Substitutions in a minibinder designed against 2-iminobutanoate/2-iminopropanoate deaminase

The target is a eukaryotic 2-iminobutanoate/2-iminopropanoate deaminase.

Target sequence: MTSLIKKVIGTAKAPKAIGPYSQAVLVDKTIYISGQVGRDPASGQLVPGGVVEETKQALNNIGEVLKAANCNFTNVVKTTVLLADINDFGTVNEVYQQYFKSNFPARAAYQVSALPMGARVEIEAVAVTGPLTTALP

Starting binder sequence: SSELKERILDRIFRRLFRIAWRIERRLYRAARRAGTKAARRRAARLVRRVYRIAGQIFLRARRALQ

Predicted structure:
């Protein structure tokens, strides 16, 4: 192969891109997934219920994008968790642990001044296609 | 046809959310000028409402095309 292929990944089961971005792109074996806020795919609205429900929905949206690339949460190697308020981090972690149960991805988490749509949380992910074997130290 | 309905709905969705996005930018710009945590929280609440309205309008349009 004389050049790499950038494949645009998308699904109607995740919120439509409403700006100059793709839901995800795949290059080589690496999937770069756009940050997700807790939007309901059908209505485009942030889900009610505060940071708990927004975190669930954001991770469900990531899950749908992963499925579109024939992947799941075990393929995720890196996450970034953006918070409207750092004091929500404990609550976000409780939800996060329902999706990432062992062999956790590398992670950054931090507070920002504002999130799109007035969201309480935004999560982006990087995944690698194919079966992964975890080598523990 | 099913394909035509999908294209019409996509156009409606993009227009509604582009309008919401322009309002969002104005609200966050005003909050940034005020420079307070309270102003940012108020802007976030208003932005949530704007997107809720856009979403409701879209769902009504989708029902009308059924």

All structures and binding outcomes described here are computed predictions, and none is an experimental measurement.

The first candidate carries Y28W and ranks about level with the starting design, which remains the current lead. Tyr28, in the binder's first helix, rests against target Ala114 and hydrogen bonds to the backbone of Leu115 and Gly118. Tryptophan keeps the Ala114 contact but not the hydrogen bonds, and binder Glu24 and Arg40 lose their packing on target Pro116 and Ser113. The larger ring may make up for these losses.

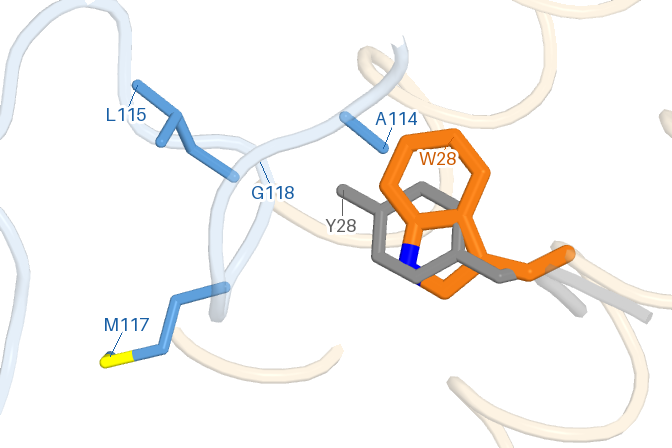
Y28W near target Ala114, Leu115 and Gly118, with the old side chain in gray, the new one in orange and target residues in blue. Each close-up shows one of several predicted models, with close polar atoms joined by dashes; the discussion ignores those that don't recur across predictions.

F13Y, also in the first helix, is computed to be favorable and becomes the current lead. Phe13 lies against target Lys16 and Ile18. Tyrosine preserves both contacts, extends to Gly44 and forms a hydrogen bond with target Arg39. The added hydroxyl probably helps by giving the ring a polar partner without disturbing its nonpolar packing.

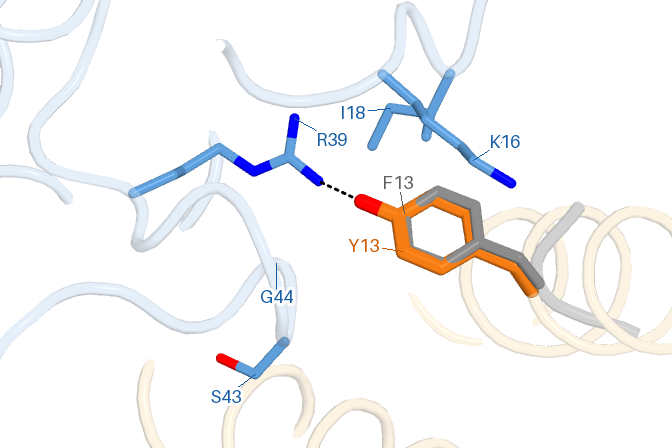
F13Y with target Lys16, Ile18, Arg39 and Gly44.

With F17I, the candidate ranks far lower and is discarded. Binder Phe17, one turn from Tyr13, covers target Ile18 and Gly44, whereas the isoleucine variant yields no reliable model of the complex. Both residues are hydrophobic, so the reach and flat face of the ring seem to be what this site requires.

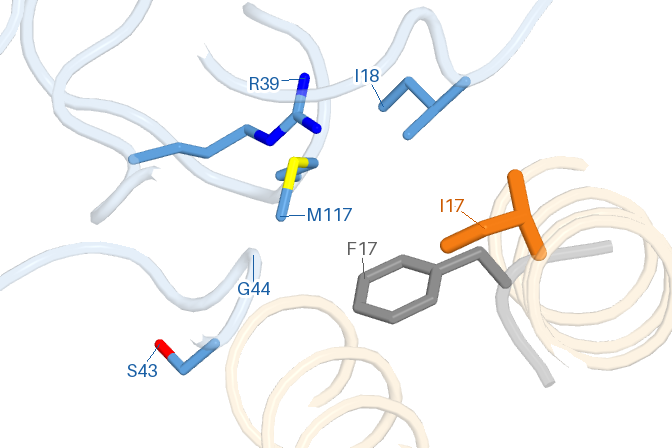
F17I with target Ile18, Gly44 and nearby residues.

The combination D10W+E24S+Y28L is computed to be strongly unfavorable, leaving the current lead in place. In the lead, binder Asp10 forms a salt bridge with target Lys16, Glu24 lies against Pro116 and hydrogen bonds to the Met117 backbone, and Tyr28 engages Ala114, Leu115 and Gly118. The variant cannot be placed on the target with confidence. It removes polar anchors along much of the first helix, but their individual importance cannot be separated.

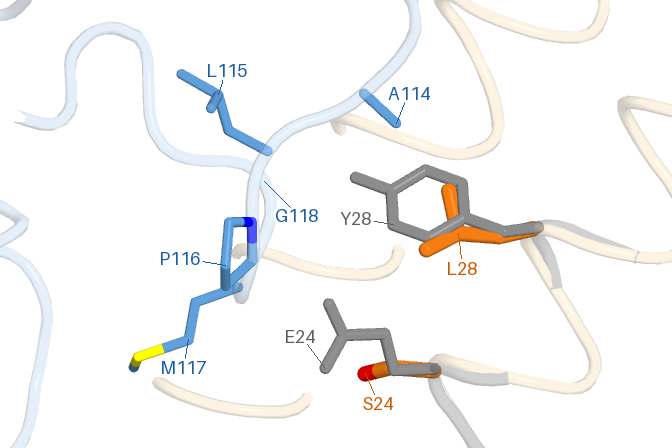
Y28L and E24S near target Ala114 to Gly118, with the variant laid onto the earlier design's pose.

V47I+V50A, in the second helix, ranks higher, and both substitutions are carried forward. Binder residue 47 packs against target Met117 before and after, while residue 50 has no persistent target contact in either form. The backbone of binder Arg52 loses a hydrogen bond to target Gln45. Isoleucine's extra carbon may improve the fit against the methionine, although this candidate alone cannot apportion the gain.

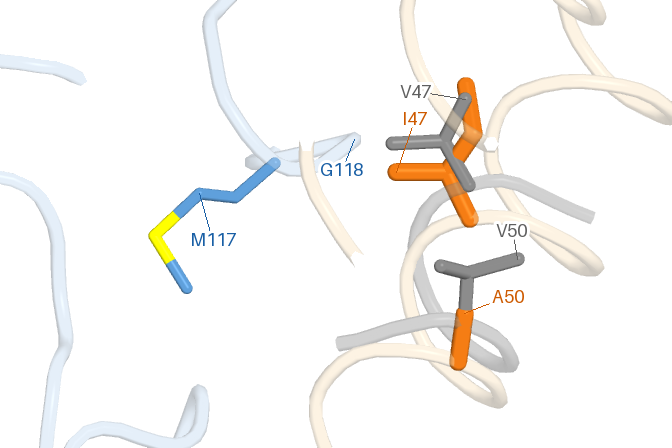
V47I and V50A with target Met117 and Gly118.

Y13F+R41K ranks lower than the current lead and is not kept. Phe13 still contacts target Lys16, Ile18 and Gly44 but cannot hydrogen bond to Arg39. In the second helix, Arg41 forms a salt bridge with target Asp85, which the shorter lysine does not sustain. Either loss could contribute, and the first agrees with the earlier benefit of F13Y.

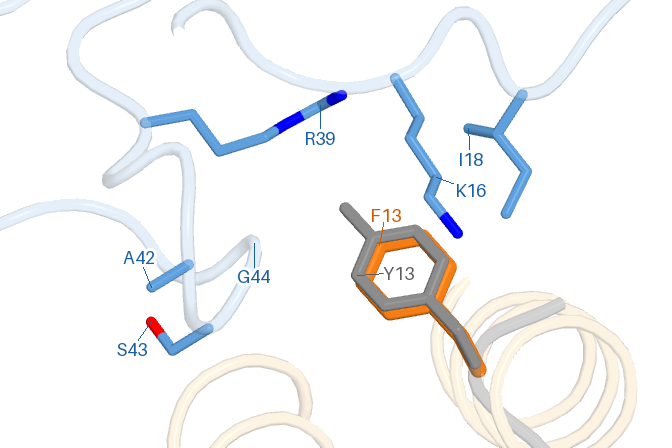
Y13F with target Lys16, Ile18, Arg39 and Gly44.

S2E+R14D+Q56E is computed to be roughly neutral, so the lead stands. Binder Arg14 hydrogen bonds to the backbone of target Ala17, and aspartate trades this for a salt bridge with Lys16. Binder residue 2 stays clear of the target, and residue 56 only grazes target Gln45 in either form. Exchanging one polar interaction for another plausibly leaves little net effect.

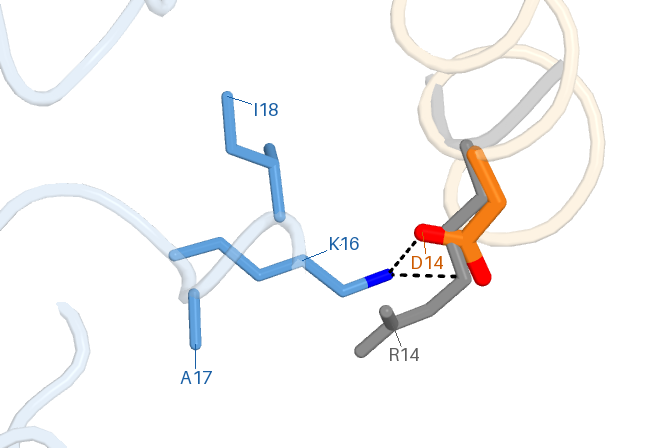
R14D with target Lys16, Ala17 and Ile18.

The reversion I47V is computed to be unfavorable, and Ile47 is retained. Valine still contacts target Met117, and the hydrogen bond from the binder's Arg52 backbone to target Gln45 returns, evidently without compensating. Because Ala50 is unchanged, this comparison isolates a preference for isoleucine over valine, probably through fuller nonpolar packing against the methionine.

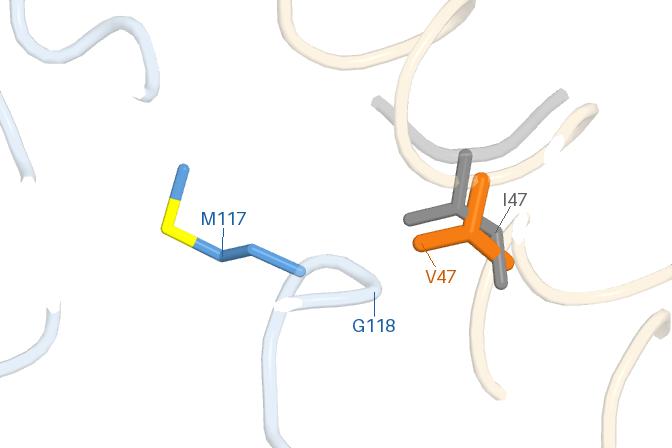
I47V with target Met117 and Gly118.

For R18E+R41E+F58Y the ranking is essentially unchanged, and none is adopted. The charge reversal at binder position 41 replaces the salt bridge to target Asp85 with one to Arg120. Binder residue 18 makes no lasting contact, and Tyr58 brushes target Ala42 and Ser43 as phenylalanine does, along with Lys16. Binder Ile47 gains contact with target Gly118, but binder Arg48 comes near the like charge of Arg120, so gains and costs may cancel.

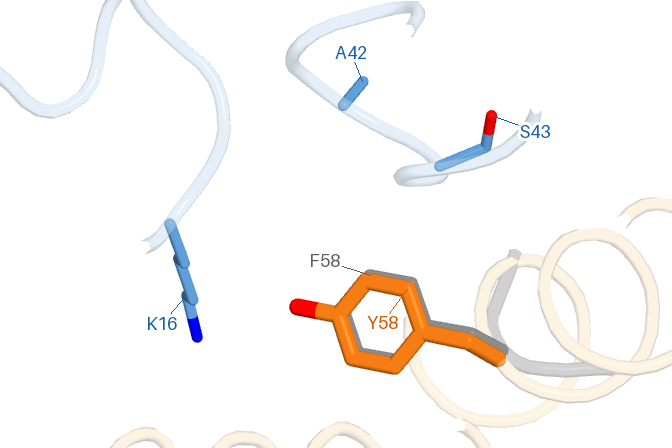
F58Y with target Lys16, Ala42 and Ser43.

Y13Q+E24Y ranks far lower and is set aside. It replaces the binder ring that contacts target Lys16, Ile18, Arg39 and Gly44, and puts a bulky ring where Glu24 meets Pro116 and the Met117 backbone. No dependable binding mode is predicted. With both sites altered, neither substitution can be blamed alone.

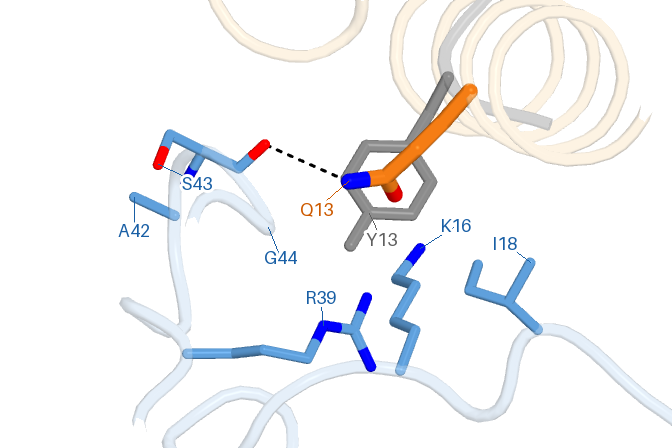
Y13Q with target Lys16, Ile18, Arg39 and Gly44.

A34E+R41E+I57S is computed to be favorable and becomes the current lead. Binder Glu41 again pairs with target Arg120 in place of the Arg41 bridge to Asp85, and binder Arg48 again sits close to Arg120. Positions 34 and 57 have no stable target contact before or after. An acid between nearby arginines is chemically reasonable, but R41E also occurs in a neutral candidate, so the contacts do not fully explain the gain.

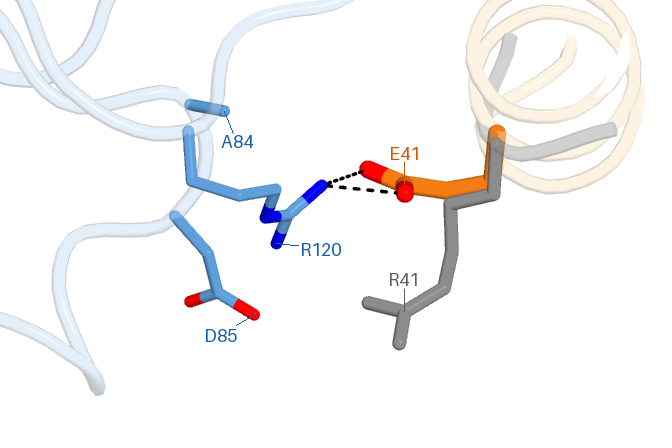
R41E with target Ala84, Asp85 and Arg120.

Y13Q+A20V ranks much lower, and the lead is kept. Gln13 only skims target Lys16, Ser43 and Gly44, giving up the tyrosine's packing and its hydrogen bond to Arg39. Binder Phe17 also loses target Gly44, and binder Arg40 loses its hydrogen bond to the target Ser113 backbone. Residue 20 does not engage the target in either form. The missing ring is the likelier cause, though valine could also disturb the binder's own packing.

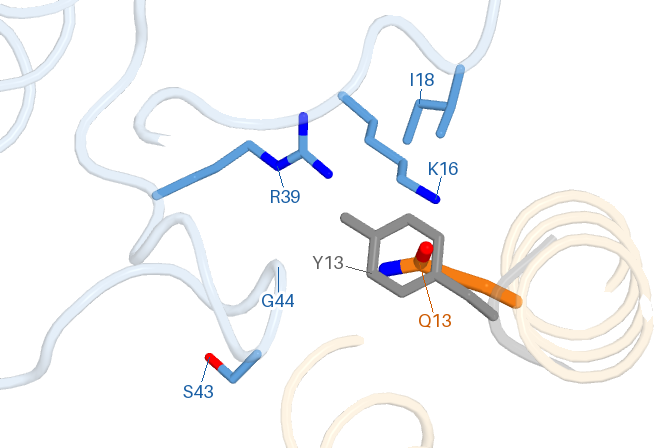
Y13Q with target Lys16, Ile18, Arg39, Ser43 and Gly44.

Y51F+G55P+R62M, all in the second helix, is computed to be highly unfavorable and is dropped. Binder Tyr51 lies against target Met117, while Gly55 lightly touches Ser43 and Gln45, and Arg62 lightly touches Ala42. The variant has no credible docked structure. Proline lacks the backbone amide hydrogen that a helix needs, which makes G55P a natural suspect, but it is not tested separately.

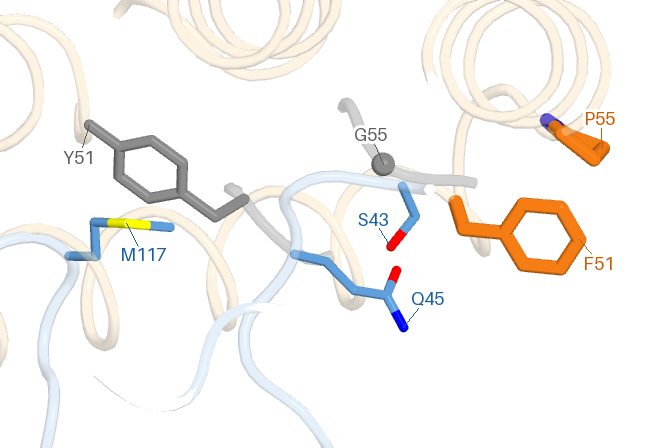
Y51F and G55P near target Ser43, Gln45 and Met117, with the variant laid onto the earlier design's pose.

Y28H+R48E+R52M ranks far below the current lead and is not adopted. Besides shrinking the ring at binder position 28, it removes Arg48, which lies along target Leu46 and Gly118 and hydrogen bonds to the Gly118 backbone. Binder Arg52 has only marginal contact with target Gln45. The variant's placement is too uncertain to interpret. Glutamate should relieve repulsion with target Arg120, but any such benefit does not rescue this combination.

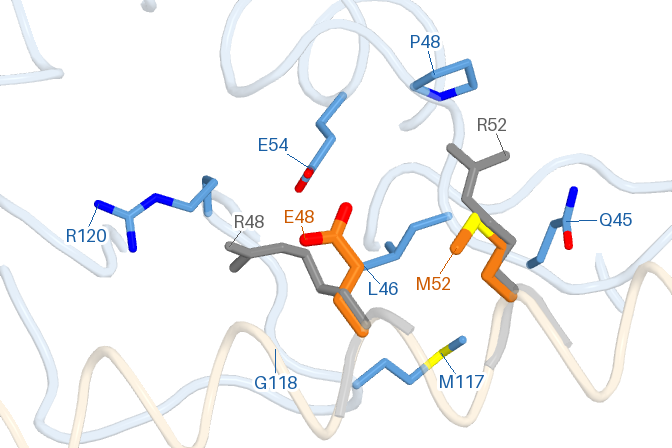
R48E and R52M with target Gln45, Leu46, Glu54, Gly118 and Arg120.

The candidate Y13H+I47L+R48Q ranks lower, so the lead is unchanged. Binder His13 hydrogen bonds to the target Ser43 backbone but lacks the tyrosine's contacts. Leu47 makes only glancing contact with target Met117 and Gly118. Gln48 keeps the packing and hydrogen bond at Gly118 and avoids the like charge of Arg120, but loses Leu46. Reduced packing at each of these sites could account for the decline.

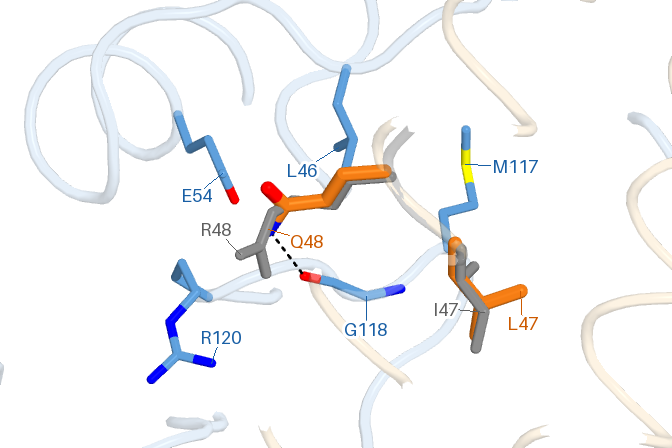
R48Q and I47L with target Leu46, Met117, Gly118 and Arg120.

A44R leaves the ranking about where it was and is not carried forward. Binder residue 44 contacts target Gly118 in both forms, but arginine brings another positive charge near Arg120. Binder Arg48 gains a salt bridge with target Glu54, while binder Lys37 loses its bridge to Asp85 and Arg40 loses its hold on Ser113. These changes appear to offset one another.

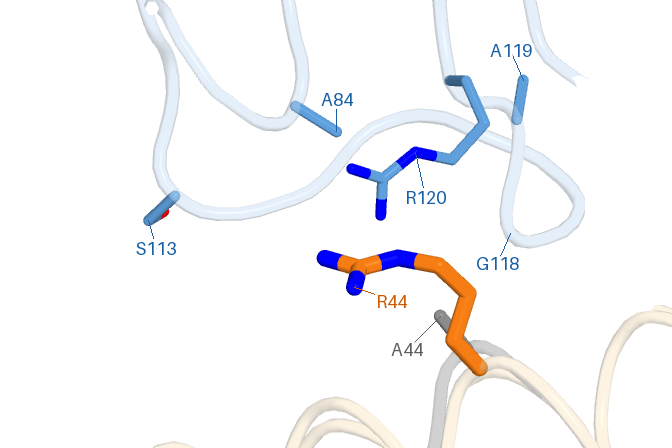
A44R with target Ser113, Gly118 and Arg120.

On its own, Y28L is computed to be unfavorable and is rejected. Binder Leu28 scarcely reaches target Ala114 and makes no hydrogen bonds to the Leu115 and Gly118 backbone. Binder Glu24 also loses its packing on target Pro116, and Arg40 its hydrogen bond to Ser113. Since tryptophan is tolerated without the tyrosine's hydrogen bonds, the loss of a large aromatic surface is the more likely explanation.

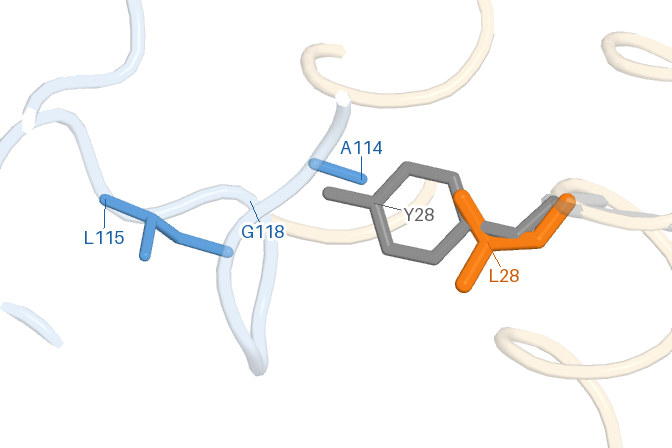
Y28L with target Ala114, Leu115 and Gly118.

The best design overall is the starting sequence with F13Y+A34E+R41E+V47I+V50A+I57S. It ranks far higher than the start, and its interface is predicted with confidence.

Final binder sequence: SSELKERILDRIYRRLFRIAWRIERRLYRAARREGTKAARERAARLIRRAYRIAGQSFLRARRALQ

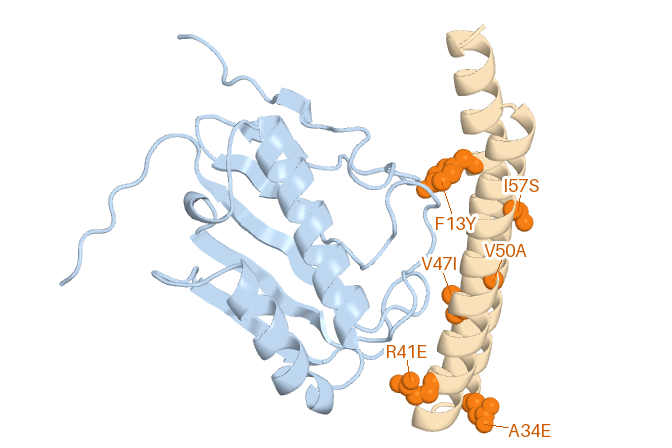
The final complex, with the target in pale blue, the binder in pale orange and side chains that differ from the start as orange spheres.

The predictions favor a binder that lays aromatic rings on the target's loops. Tyrosine is preferred at binder position 13, where it covers target Lys16, Ile18 and Gly44 and reaches Arg39, and phenylalanine at 17 covers Ile18 and Gly44. Position 28 suits a large ring, tyrosine or tryptophan, against target Ala114. Target Met117 is best met by isoleucine at binder position 47, alongside Tyr51.

Around these, the favored design pairs binder Asp10, Lys37 and Glu41 with target Lys16, Asp85 and Arg120, respectively. Binder Glu24, Arg40 and Arg48 hydrogen bond to the target backbone at Met117, Ser113 and Gly118, although the individual value of these polar contacts is not established. Exchanging one polar contact for another tends to bring little predicted benefit. The models argue against aliphatic replacements for the rings at 17 and 28 and against valine at 47, and, on evidence from combined substitutions only, against glutamine or histidine at 13 and proline within the second helix.